The target is a helix-turn-helix (HTH) domain-containing protein from Eubacteriales, and the sequence used here may be just one domain of it.

Target sequence: MTKETISRYLENGCKGHKNVVSSRELERALGISGNELRRHINRLRRGTVPIAADQRGYYYAETAAEVYATIRSLEKMRSGLDAAISGLERALEKFGE

Starting design, a 94-residue minibinder: SLLAAVNEIVEGLSASMFNQIAQAEARYKAKGGEGDPLAYVREVFDIMNNGLRAIREALDAIEAKHGDDEEVASLVNWYYEILEDLEEHVREAQ

Computed backbone of the complex, before any changes:
């Protein structure tokens, strides 16, 4: 319901990386908190809506490159944690043999 | 600048967390297979959870003090997105 409104707002006015909208503007336009906004964005992405993001805000992706840029921006800290988790899995394998 | 200060705070907390993980790994590896792998695993997840919580607390404080600055608010929201992804990832791995 609110997530569908967000999707329409972005698709109708914020297509492509040059038409970014800030989180604060979305919060004001939709009357929701930052926490609510991020929760709805997550649900939309899980539903395959191509919402891109960076430090400026959100936009509706027009290209695969824009989707991949968002994914790549999220990966830096995540890959550090993944490496640490892999090390833990190896330690548990030694424990189990 | 205020944006630079925000970046420095988050990056410093992230670096501290990863340094603690690296130190825990070094101590475990120094035991040459004689260490307790379950204790090592618990320690690293504690470090991860504490580090992510420290970052969240810093973001909450920055937003409370400077959230009227739209550029600060945008950067903080971007860090919240990153943090929420990391928190979910750590939770799933536990």
């Amino acid at each position: 319901m609110t997530k569908e409104t967000i999707s329409r707002y972005l698709e109708n006015g914020c297509k492509g990386h040059k038409n970014v909208v800030s989180s604060r503007e979305l919060e004001r336009a939709l009357g929701i908190s930052g926490n609510e906004l991020r929760r709805h964005i997550n649900r939309l992405r899980r539903g395959t809506v191509p919402i891109a993001a960076d430090q400026r805000g959100y936009y509706y992706a027009e290209t695969a490159a824009e989707v991949y840029a968002t994914i790549r921006s999220l990966e830096k800290m995540r890959s550090g944690l993944d490496a640490a988790i892999s090390g833990l899995e190896r330690a548990l394998e030694k424990f189990g043999e | 600048s205020l944006l630079a200060a925000v970046n420095e705070i988050v990056e410093g907390l992230s670096a501290s967390m990863f340094n603690q993980i690296a130190q825990a790994e070094a101590r475990y590896k120094a035991k040459g297979g004689e260490g307790d792998p379950l204790a090592y695993v618990r320690e690293v997840f504690d470090i991860m959870n504490n580090g992510l919580r420290a970052i969240r607390e810093a973001l909450d404080a920055i937003e409370a003090k400077h959230g009227d600055d739209e550029e600060v608010a945008s950067l903080v929201n971007w860090y919240y997105e990153i943090l929420e992804d990391l928190e979910e990832h750590v939770r799933e791995a536990q």

The site has two parts. A largely hydrophobic helical stretch of the target, including Met77, Leu81, Leu88 and Phe95, meets all three binder helices. A polar patch around the target's Arg24, Arg38, Arg45 and Tyr58 mostly meets the binder's third helix.

All structures and changes in binding described here are computed predictions, not lab measurements. Each variant is built on and compared with the baseline, the best design so far.

## Binder position 73

Problem: Does leucine in place of Ala73 cost us anything in binding?

Solution: Yes, predicted binding falls sharply. Ala73, in the binder's third helix, rests against the target's Arg24. With leucine, the binder cannot be placed reliably, which suggests there is little room here for more than a methyl group. Alanine stays.

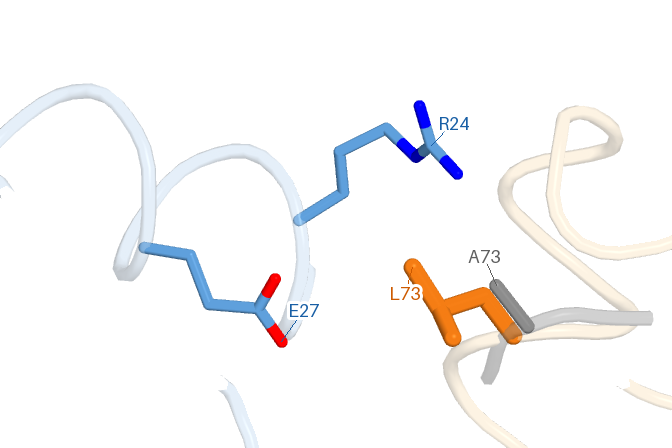
Leucine in place of Ala73 by target Arg24 and Glu27, with the old side chain gray, the new one orange and target residues blue. Here and below, any dashes link polar atoms that lie close in one sampled model; a bond that most other predictions lack is treated as absent in the text.

## Binder positions 78 and 89

Problem: What is the verdict on phenylalanine in place of Trp78, together with alanine in place of His89?

Solution: Beneficial, by prediction, and the pair becomes the baseline. In the third helix, Phe78 keeps tryptophan's contacts with the target's Asp54, Gln55, Ser73 and Leu74, losing only Ala53. Ala89 still touches target Arg78 but gives up histidine's packing and hydrogen bond with Asp82.

Elsewhere, binder Met48, Glu70 and Val90 gain contacts with target Ala84, Arg24 and Leu81, respectively. Smaller side chains may let the helices settle closer, though neither swap can be credited alone.

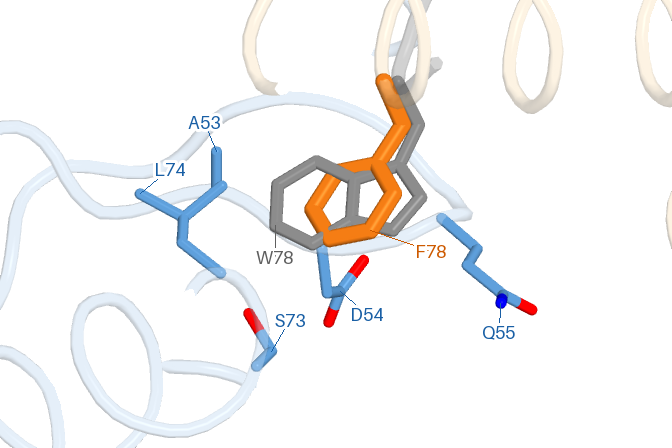
Phenylalanine in place of Trp78, among target Ala53, Asp54, Gln55, Ser73 and Leu74.

## Binder position 89

Problem: How does aspartate in place of Ala89 alter the way the binder recognises the target?

Solution: Predicted recognition worsens greatly. Alanine lies against target Arg78, while the aspartate variant has no dependable bound arrangement. An acid might seem a good partner for arginine, but target Asp82, which the original histidine reached, may repel it. We keep alanine.

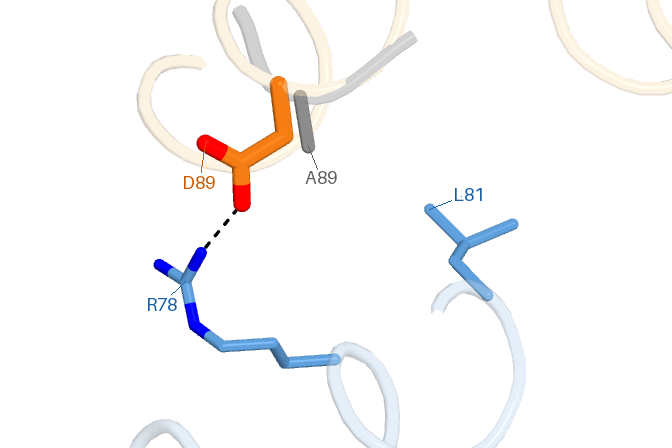
Aspartate in place of Ala89, near target Arg78 and Leu81.

## Binder position 81

Problem: How is the thermodynamic favourability of binding affected by asparagine in place of Glu81?

Solution: It is predicted to go down, so glutamate stays. From the third helix, Glu81 lies against target Arg38 and Tyr58, hydrogen-bonds to Tyr58 and forms a salt bridge with Arg45. Asparagine keeps the Arg38 contact and the hydrogen bond but loses the rest. This arginine-rich patch probably rewards glutamate's reach and charge.

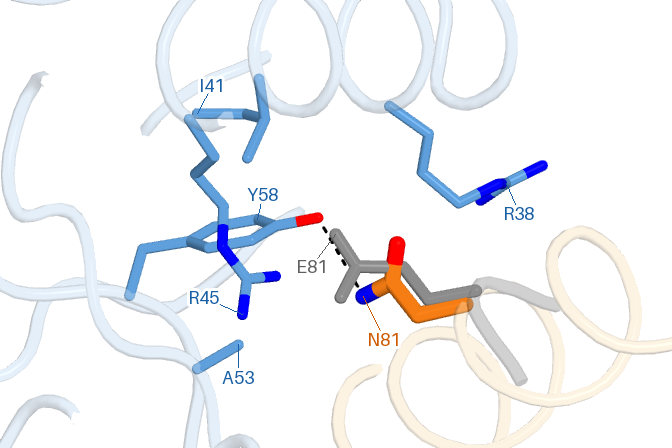
Asparagine in place of Glu81, with target Arg38, Arg45 and Tyr58.

## Binder position 86

Problem: Does phenylalanine in place of Leu86 cost any binding?

Solution: Yes, a large loss is predicted. Leu86, on the third helix, nestles against target Met77, Arg78 and Leu81, and no convincing complex emerges with phenylalanine. Both are hydrophobic, so the larger, rigid ring is the likely trouble. The baseline stands.

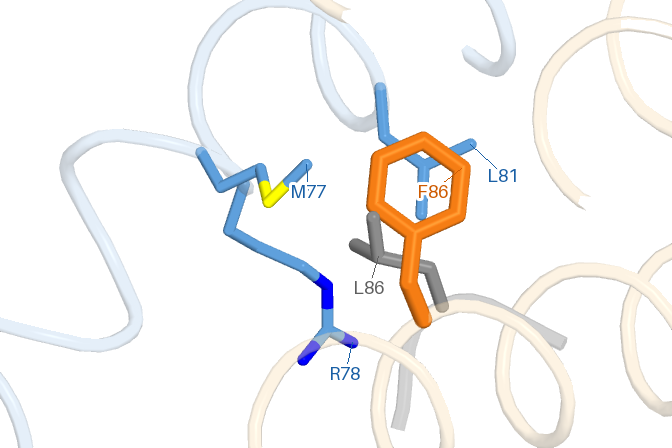
Phenylalanine in place of Leu86, beside target Met77, Arg78 and Leu81.

## Binder position 21

Problem: What is the verdict on glutamine in place of Ile21?

Solution: Detrimental, as modelled, so isoleucine stays. Ile21, in the first helix, only grazes target Ala84, and glutamine makes fuller contact with it. The contacts therefore don't explain the loss, although a polar amide may be poorly suited to this nonpolar spot.

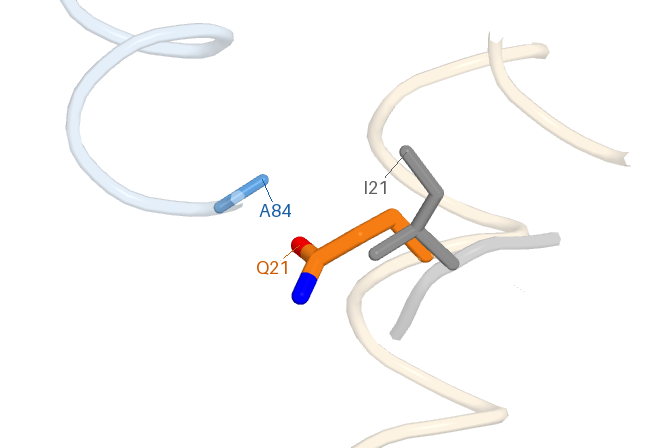
Glutamine in place of Ile21, next to target Ala84.

## Binder position 14

Problem: How does threonine in place of Ser14 alter recognition of the target?

Solution: Predicted recognition is about the same. Either residue leans on target Met77 from the first helix, so threonine's extra methyl group seems to fit without adding anything useful. The baseline keeps serine.

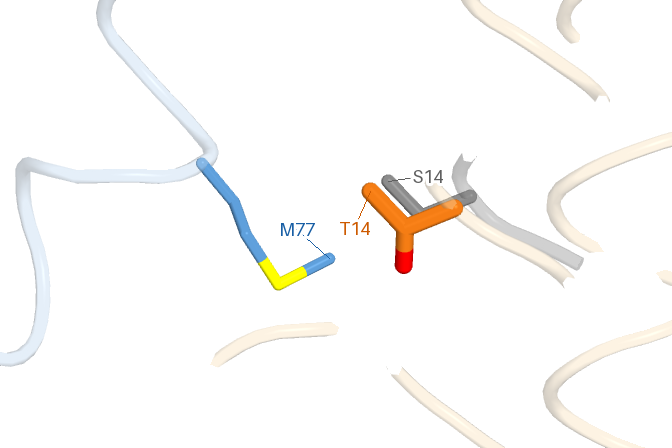
Threonine in place of Ser14, next to target Met77.

## Binder position 78

Problem: What does tyrosine in place of Phe78 do to the favourability of binding?

Solution: Computed favourability goes down. Tyrosine still touches target Asp54 and Gln55 and gains a hydrogen bond to Ser73, but loses phenylalanine's packing against Ser73 and Leu74. The new bond apparently fails to repay the lost fit, and phenylalanine stays.

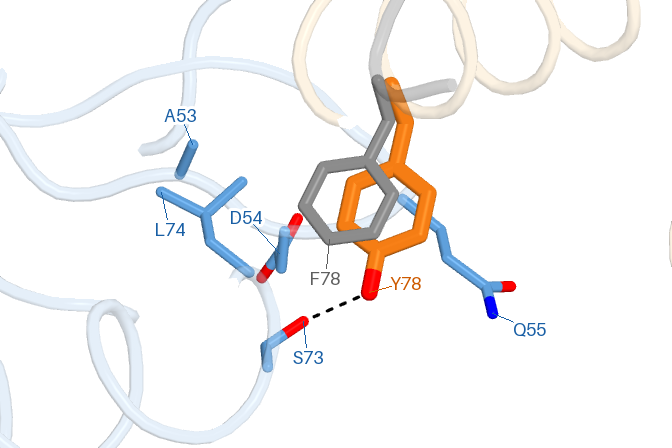
Tyrosine in place of Phe78, among target Asp54, Gln55, Ser73 and Leu74.

## Binder position 37

Problem: Is there a binding cost to tryptophan in place of Pro37?

Solution: Yes, the predicted cost is large. Pro37, in the second helix, touches target Phe95, whereas the tryptophan variant finds no clear seat on the target. Its bulky double ring may crowd this end of the interface. Proline is retained.

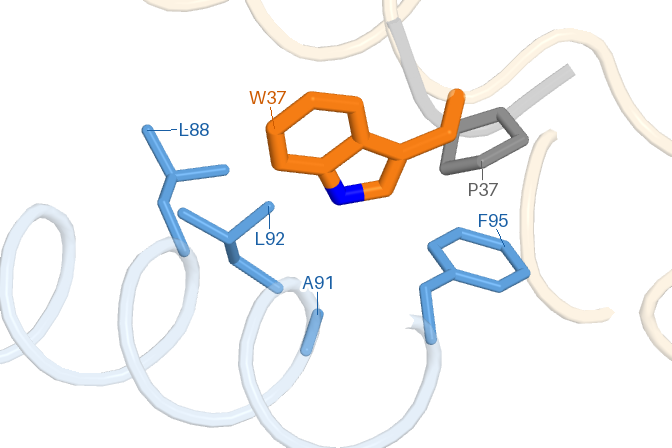
Tryptophan in place of Pro37, near target Leu88, Ala91, Leu92 and Phe95.

## Binder positions 18 and 45

Problem: What is the verdict on tryptophan in place of Phe18, plus alanine in place of Phe45?

Solution: Strongly detrimental in the prediction, and neither is kept. Phe18 in the first helix covers target Gly80 and Leu81, while Phe45 in the second meets Leu88. The variant's placement is too uncertain to read contacts from. One swap could crowd the hydrophobic surface and the other leave a gap, but their effects cannot be separated.

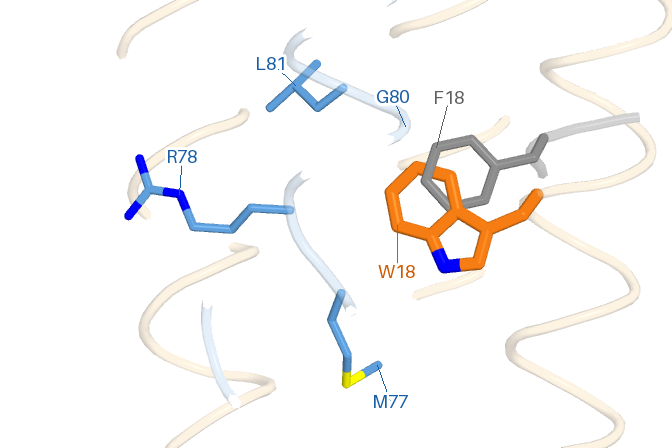
Tryptophan in place of Phe18, near target Met77, Gly80 and Leu81.

## Binder positions 77 and 79

Problem: How do glycine in place of Asn77 and phenylalanine in place of Tyr79 alter recognition?

Solution: Modelled recognition becomes much worse, leaving no trustworthy complex. In the third helix, Asn77 touches target Ser23 and Arg38 and hydrogen-bonds to Arg38 and Tyr58, while Tyr79 just brushes target Met77. Glycine removes the bonding amide and can loosen a helix, but the loss of tyrosine's hydroxyl may matter too. Both swaps are dropped.

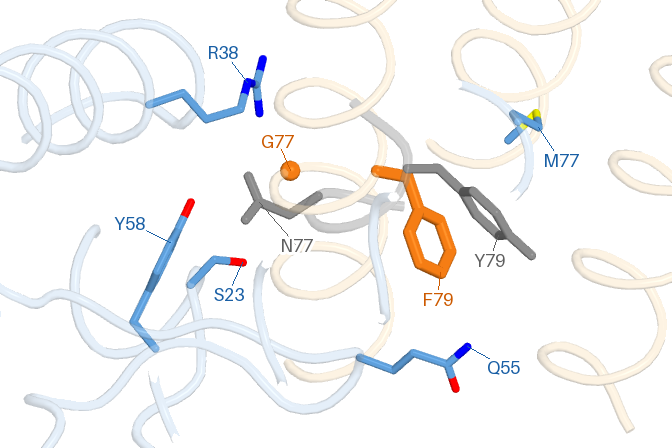
Glycine in place of Asn77 and phenylalanine in place of Tyr79, laid onto the earlier design's pose beside target Ser23, Arg38, Tyr58 and Met77.

## Binder position 85

Problem: How is the favourability of binding affected by serine in place of Asp85?

Solution: It is predicted to go up, and serine joins the baseline. Aspartate forms a salt bridge from the third helix to target Arg78. Serine instead makes hydrogen bonds with that residue, including one involving the backbone. A small, neutral polar group may fit better here, and it costs less than a charged one to pull away from water.

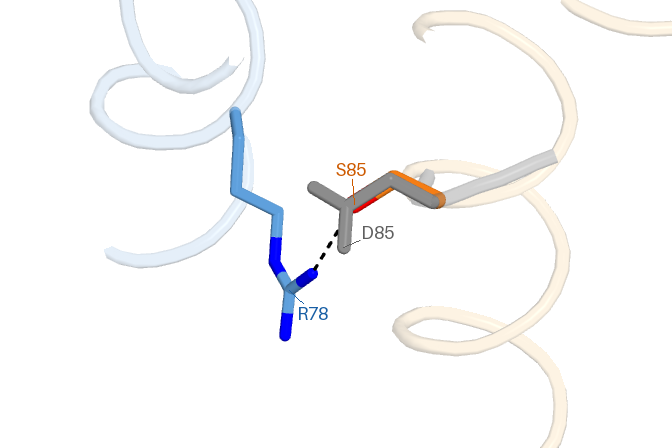
Serine in place of Asp85, beside target Arg78.

## Binder positions 18 and 82

Problem: Do glutamine in place of Phe18 and leucine in place of Ile82 cost us any binding?

Solution: Yes, expected binding drops steeply, and the baseline is unchanged. Phe18 now covers target Met77, Gly80 and Leu81, and Ile82 in the third helix meets Leu74 and Met77. The variant has no reliable docking arrangement. Glutamine brings polarity to a greasy surface and leucine shifts a branch point, so either or both could be responsible.

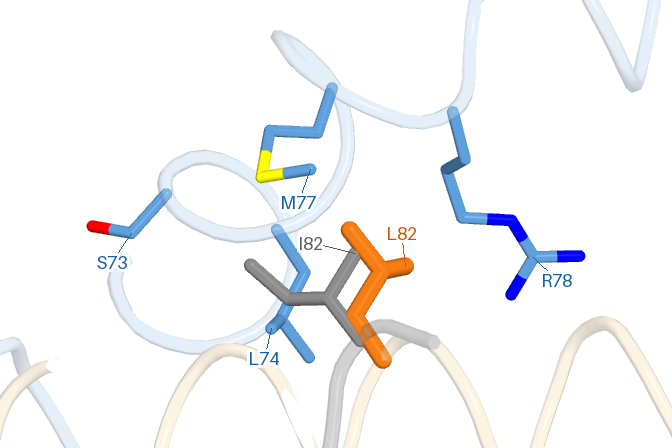
Leucine in place of Ile82, near target Ser73, Leu74, Met77 and Arg78.

## Binder position 21 again

Problem: What is the verdict on leucine in place of Ile21?

Solution: Severely detrimental, by prediction, with the binder's position left unresolved. Isoleucine's faint contact with target Ala84 cannot explain this. Since glutamine also fares worse, isoleucine's branching near the backbone may matter to the binder's own packing. Ile21 stays.

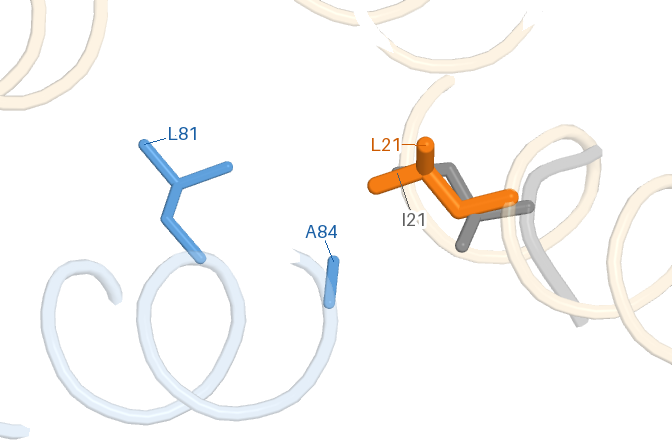
Leucine in place of Ile21, near target Leu81 and Ala84.

## Binder position 63

Problem: How does aspartate in place of Glu63 change recognition of the target?

Solution: Computed recognition is essentially unchanged. Both acids form a salt bridge from the second helix to target Arg24, whose flexible side chain can probably accommodate the shorter partner. Glutamate remains in the baseline.

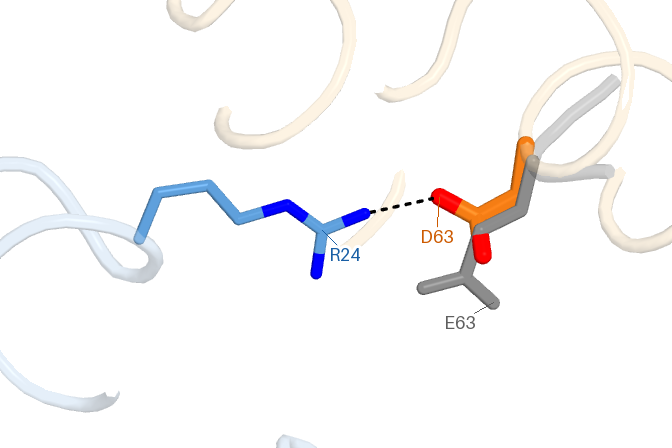
Aspartate in place of Glu63, beside target Arg24.

## Binder position 86 again

Problem: What happens to the favourability of binding with glycine in place of Leu86?

Solution: Predicted favourability rises greatly, and this variant becomes the baseline. Leucine presses on target Met77, Arg78 and Leu81, while glycine only skims the latter two. Elsewhere, binder Met17 and Leu52 now reach target Leu81, and binder Phe78 reaches Ala53. Binder Ser14 loses its contact with target Met77, and Ser85 its hydrogen bond to target Arg78.

Glycine usually destabilises a helix, but removing bulk here seems to let the surrounding surfaces close up. That reading also fits the poor result with phenylalanine.

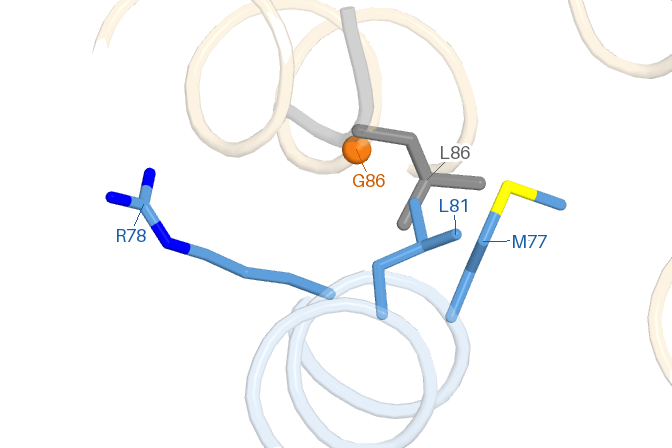
Glycine in place of Leu86, beside target Met77, Arg78 and Leu81.

## Binder position 85 again

Problem: Does asparagine in place of Ser85 cost anything in binding?

Solution: No, predicted binding roughly holds. In this baseline, serine hydrogen-bonds to target Glu75. Asparagine instead bonds to the backbone of target Leu74 and rests against Arg78. One neutral polar residue seems about as useful as the other, and serine stays.

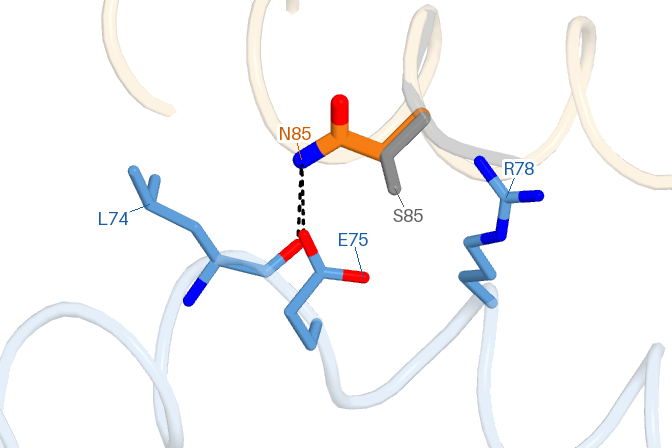
Asparagine in place of Ser85, with target Leu74, Glu75 and Arg78.

## Methionine at binder position 37

Problem: What is the verdict on methionine in place of Pro37?

Solution: Neutral, as modelled, so proline stays. Proline now touches target Ala91 and Phe95, and methionine adds Leu92. Binder Phe45 also gains target Ile85, but binder Tyr28 and Tyr40 lose Ala91, and binder Phe18 loses Met77. The gains and losses appear to cancel.

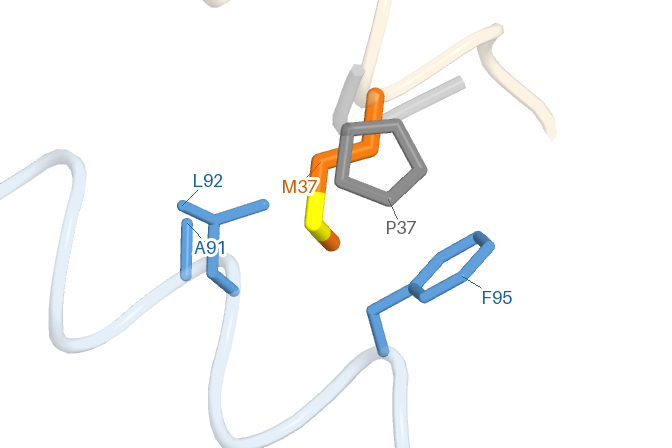
Methionine in place of Pro37, near target Ala91, Leu92 and Phe95.

## Lysine at binder position 37

Problem: How does lysine in place of Pro37 alter recognition?

Solution: Predicted recognition hardly changes, and the baseline stands. Lysine keeps the contact with target Ala91 but loses Phe95, while binder Leu75 loses its packing against target Gln55. Taken with methionine and tryptophan, this suggests that the position accepts flexible chains more readily than a broad, rigid ring.

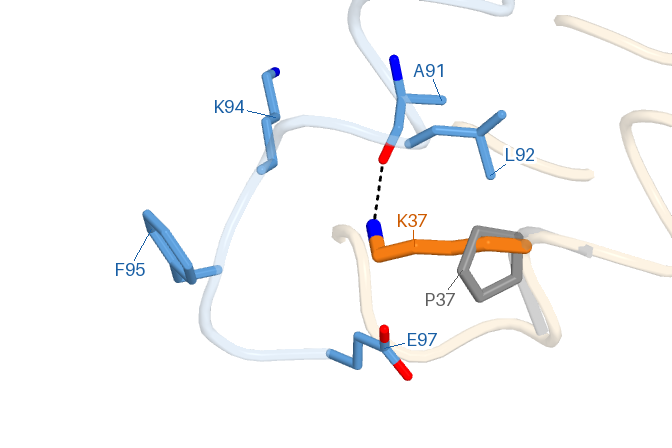
Lysine in place of Pro37, near target Ala91, Lys94, Phe95 and Glu97.

## What this target wants

The best design combines phenylalanine in place of Trp78, serine in place of Asp85, glycine in place of Leu86 and alanine in place of His89. It is predicted to bind far better than the starting design, with a confidently modelled interface.

Final sequence: SLLAAVNEIVEGLSASMFNQIAQAEARYKAKGGEGDPLAYVREVFDIMNNGLRAIREALDAIEAKHGDDEEVASLVNFYYEILESGEEAVREAQ

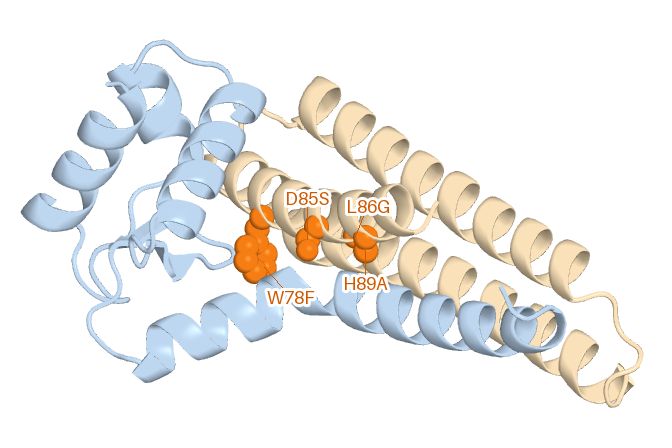
The final complex, with the target pale blue, the binder pale orange and side chains that differ from the start as orange spheres.

The predictions favour a close hydrophobic cover over the target's helix from Leu74 to Phe95. Binder Met17, Phe18, Met48, Leu52 and Val90 surround target Leu81, binder Tyr40, Val41, Val44 and Phe45 surround Leu88, and binder Ile82 meets Leu74 and Met77. Swaps at binder positions 18, 45 and 82 fare badly, though only tested in pairs. Position 78 prefers phenylalanine to tyrosine, and position 21 prefers isoleucine despite its slight contact.

At the polar patch, the predictions favour a long acid at binder position 81 to reach target Arg45, and either acid at 63 for target Arg24. The hydrogen-bonding amide of binder Asn77 also looks worth keeping.

Elsewhere on the binder's third helix, they favour modest, uncharged residues: alanine at 73 and 89, serine or asparagine at 85, and glycine at 86. They argue against added bulk at 73 or 86, aspartate at 89 and tryptophan at 37. Against this target, a side chain that gives up contacts of its own can improve predicted binding, apparently by letting its neighbours fit better.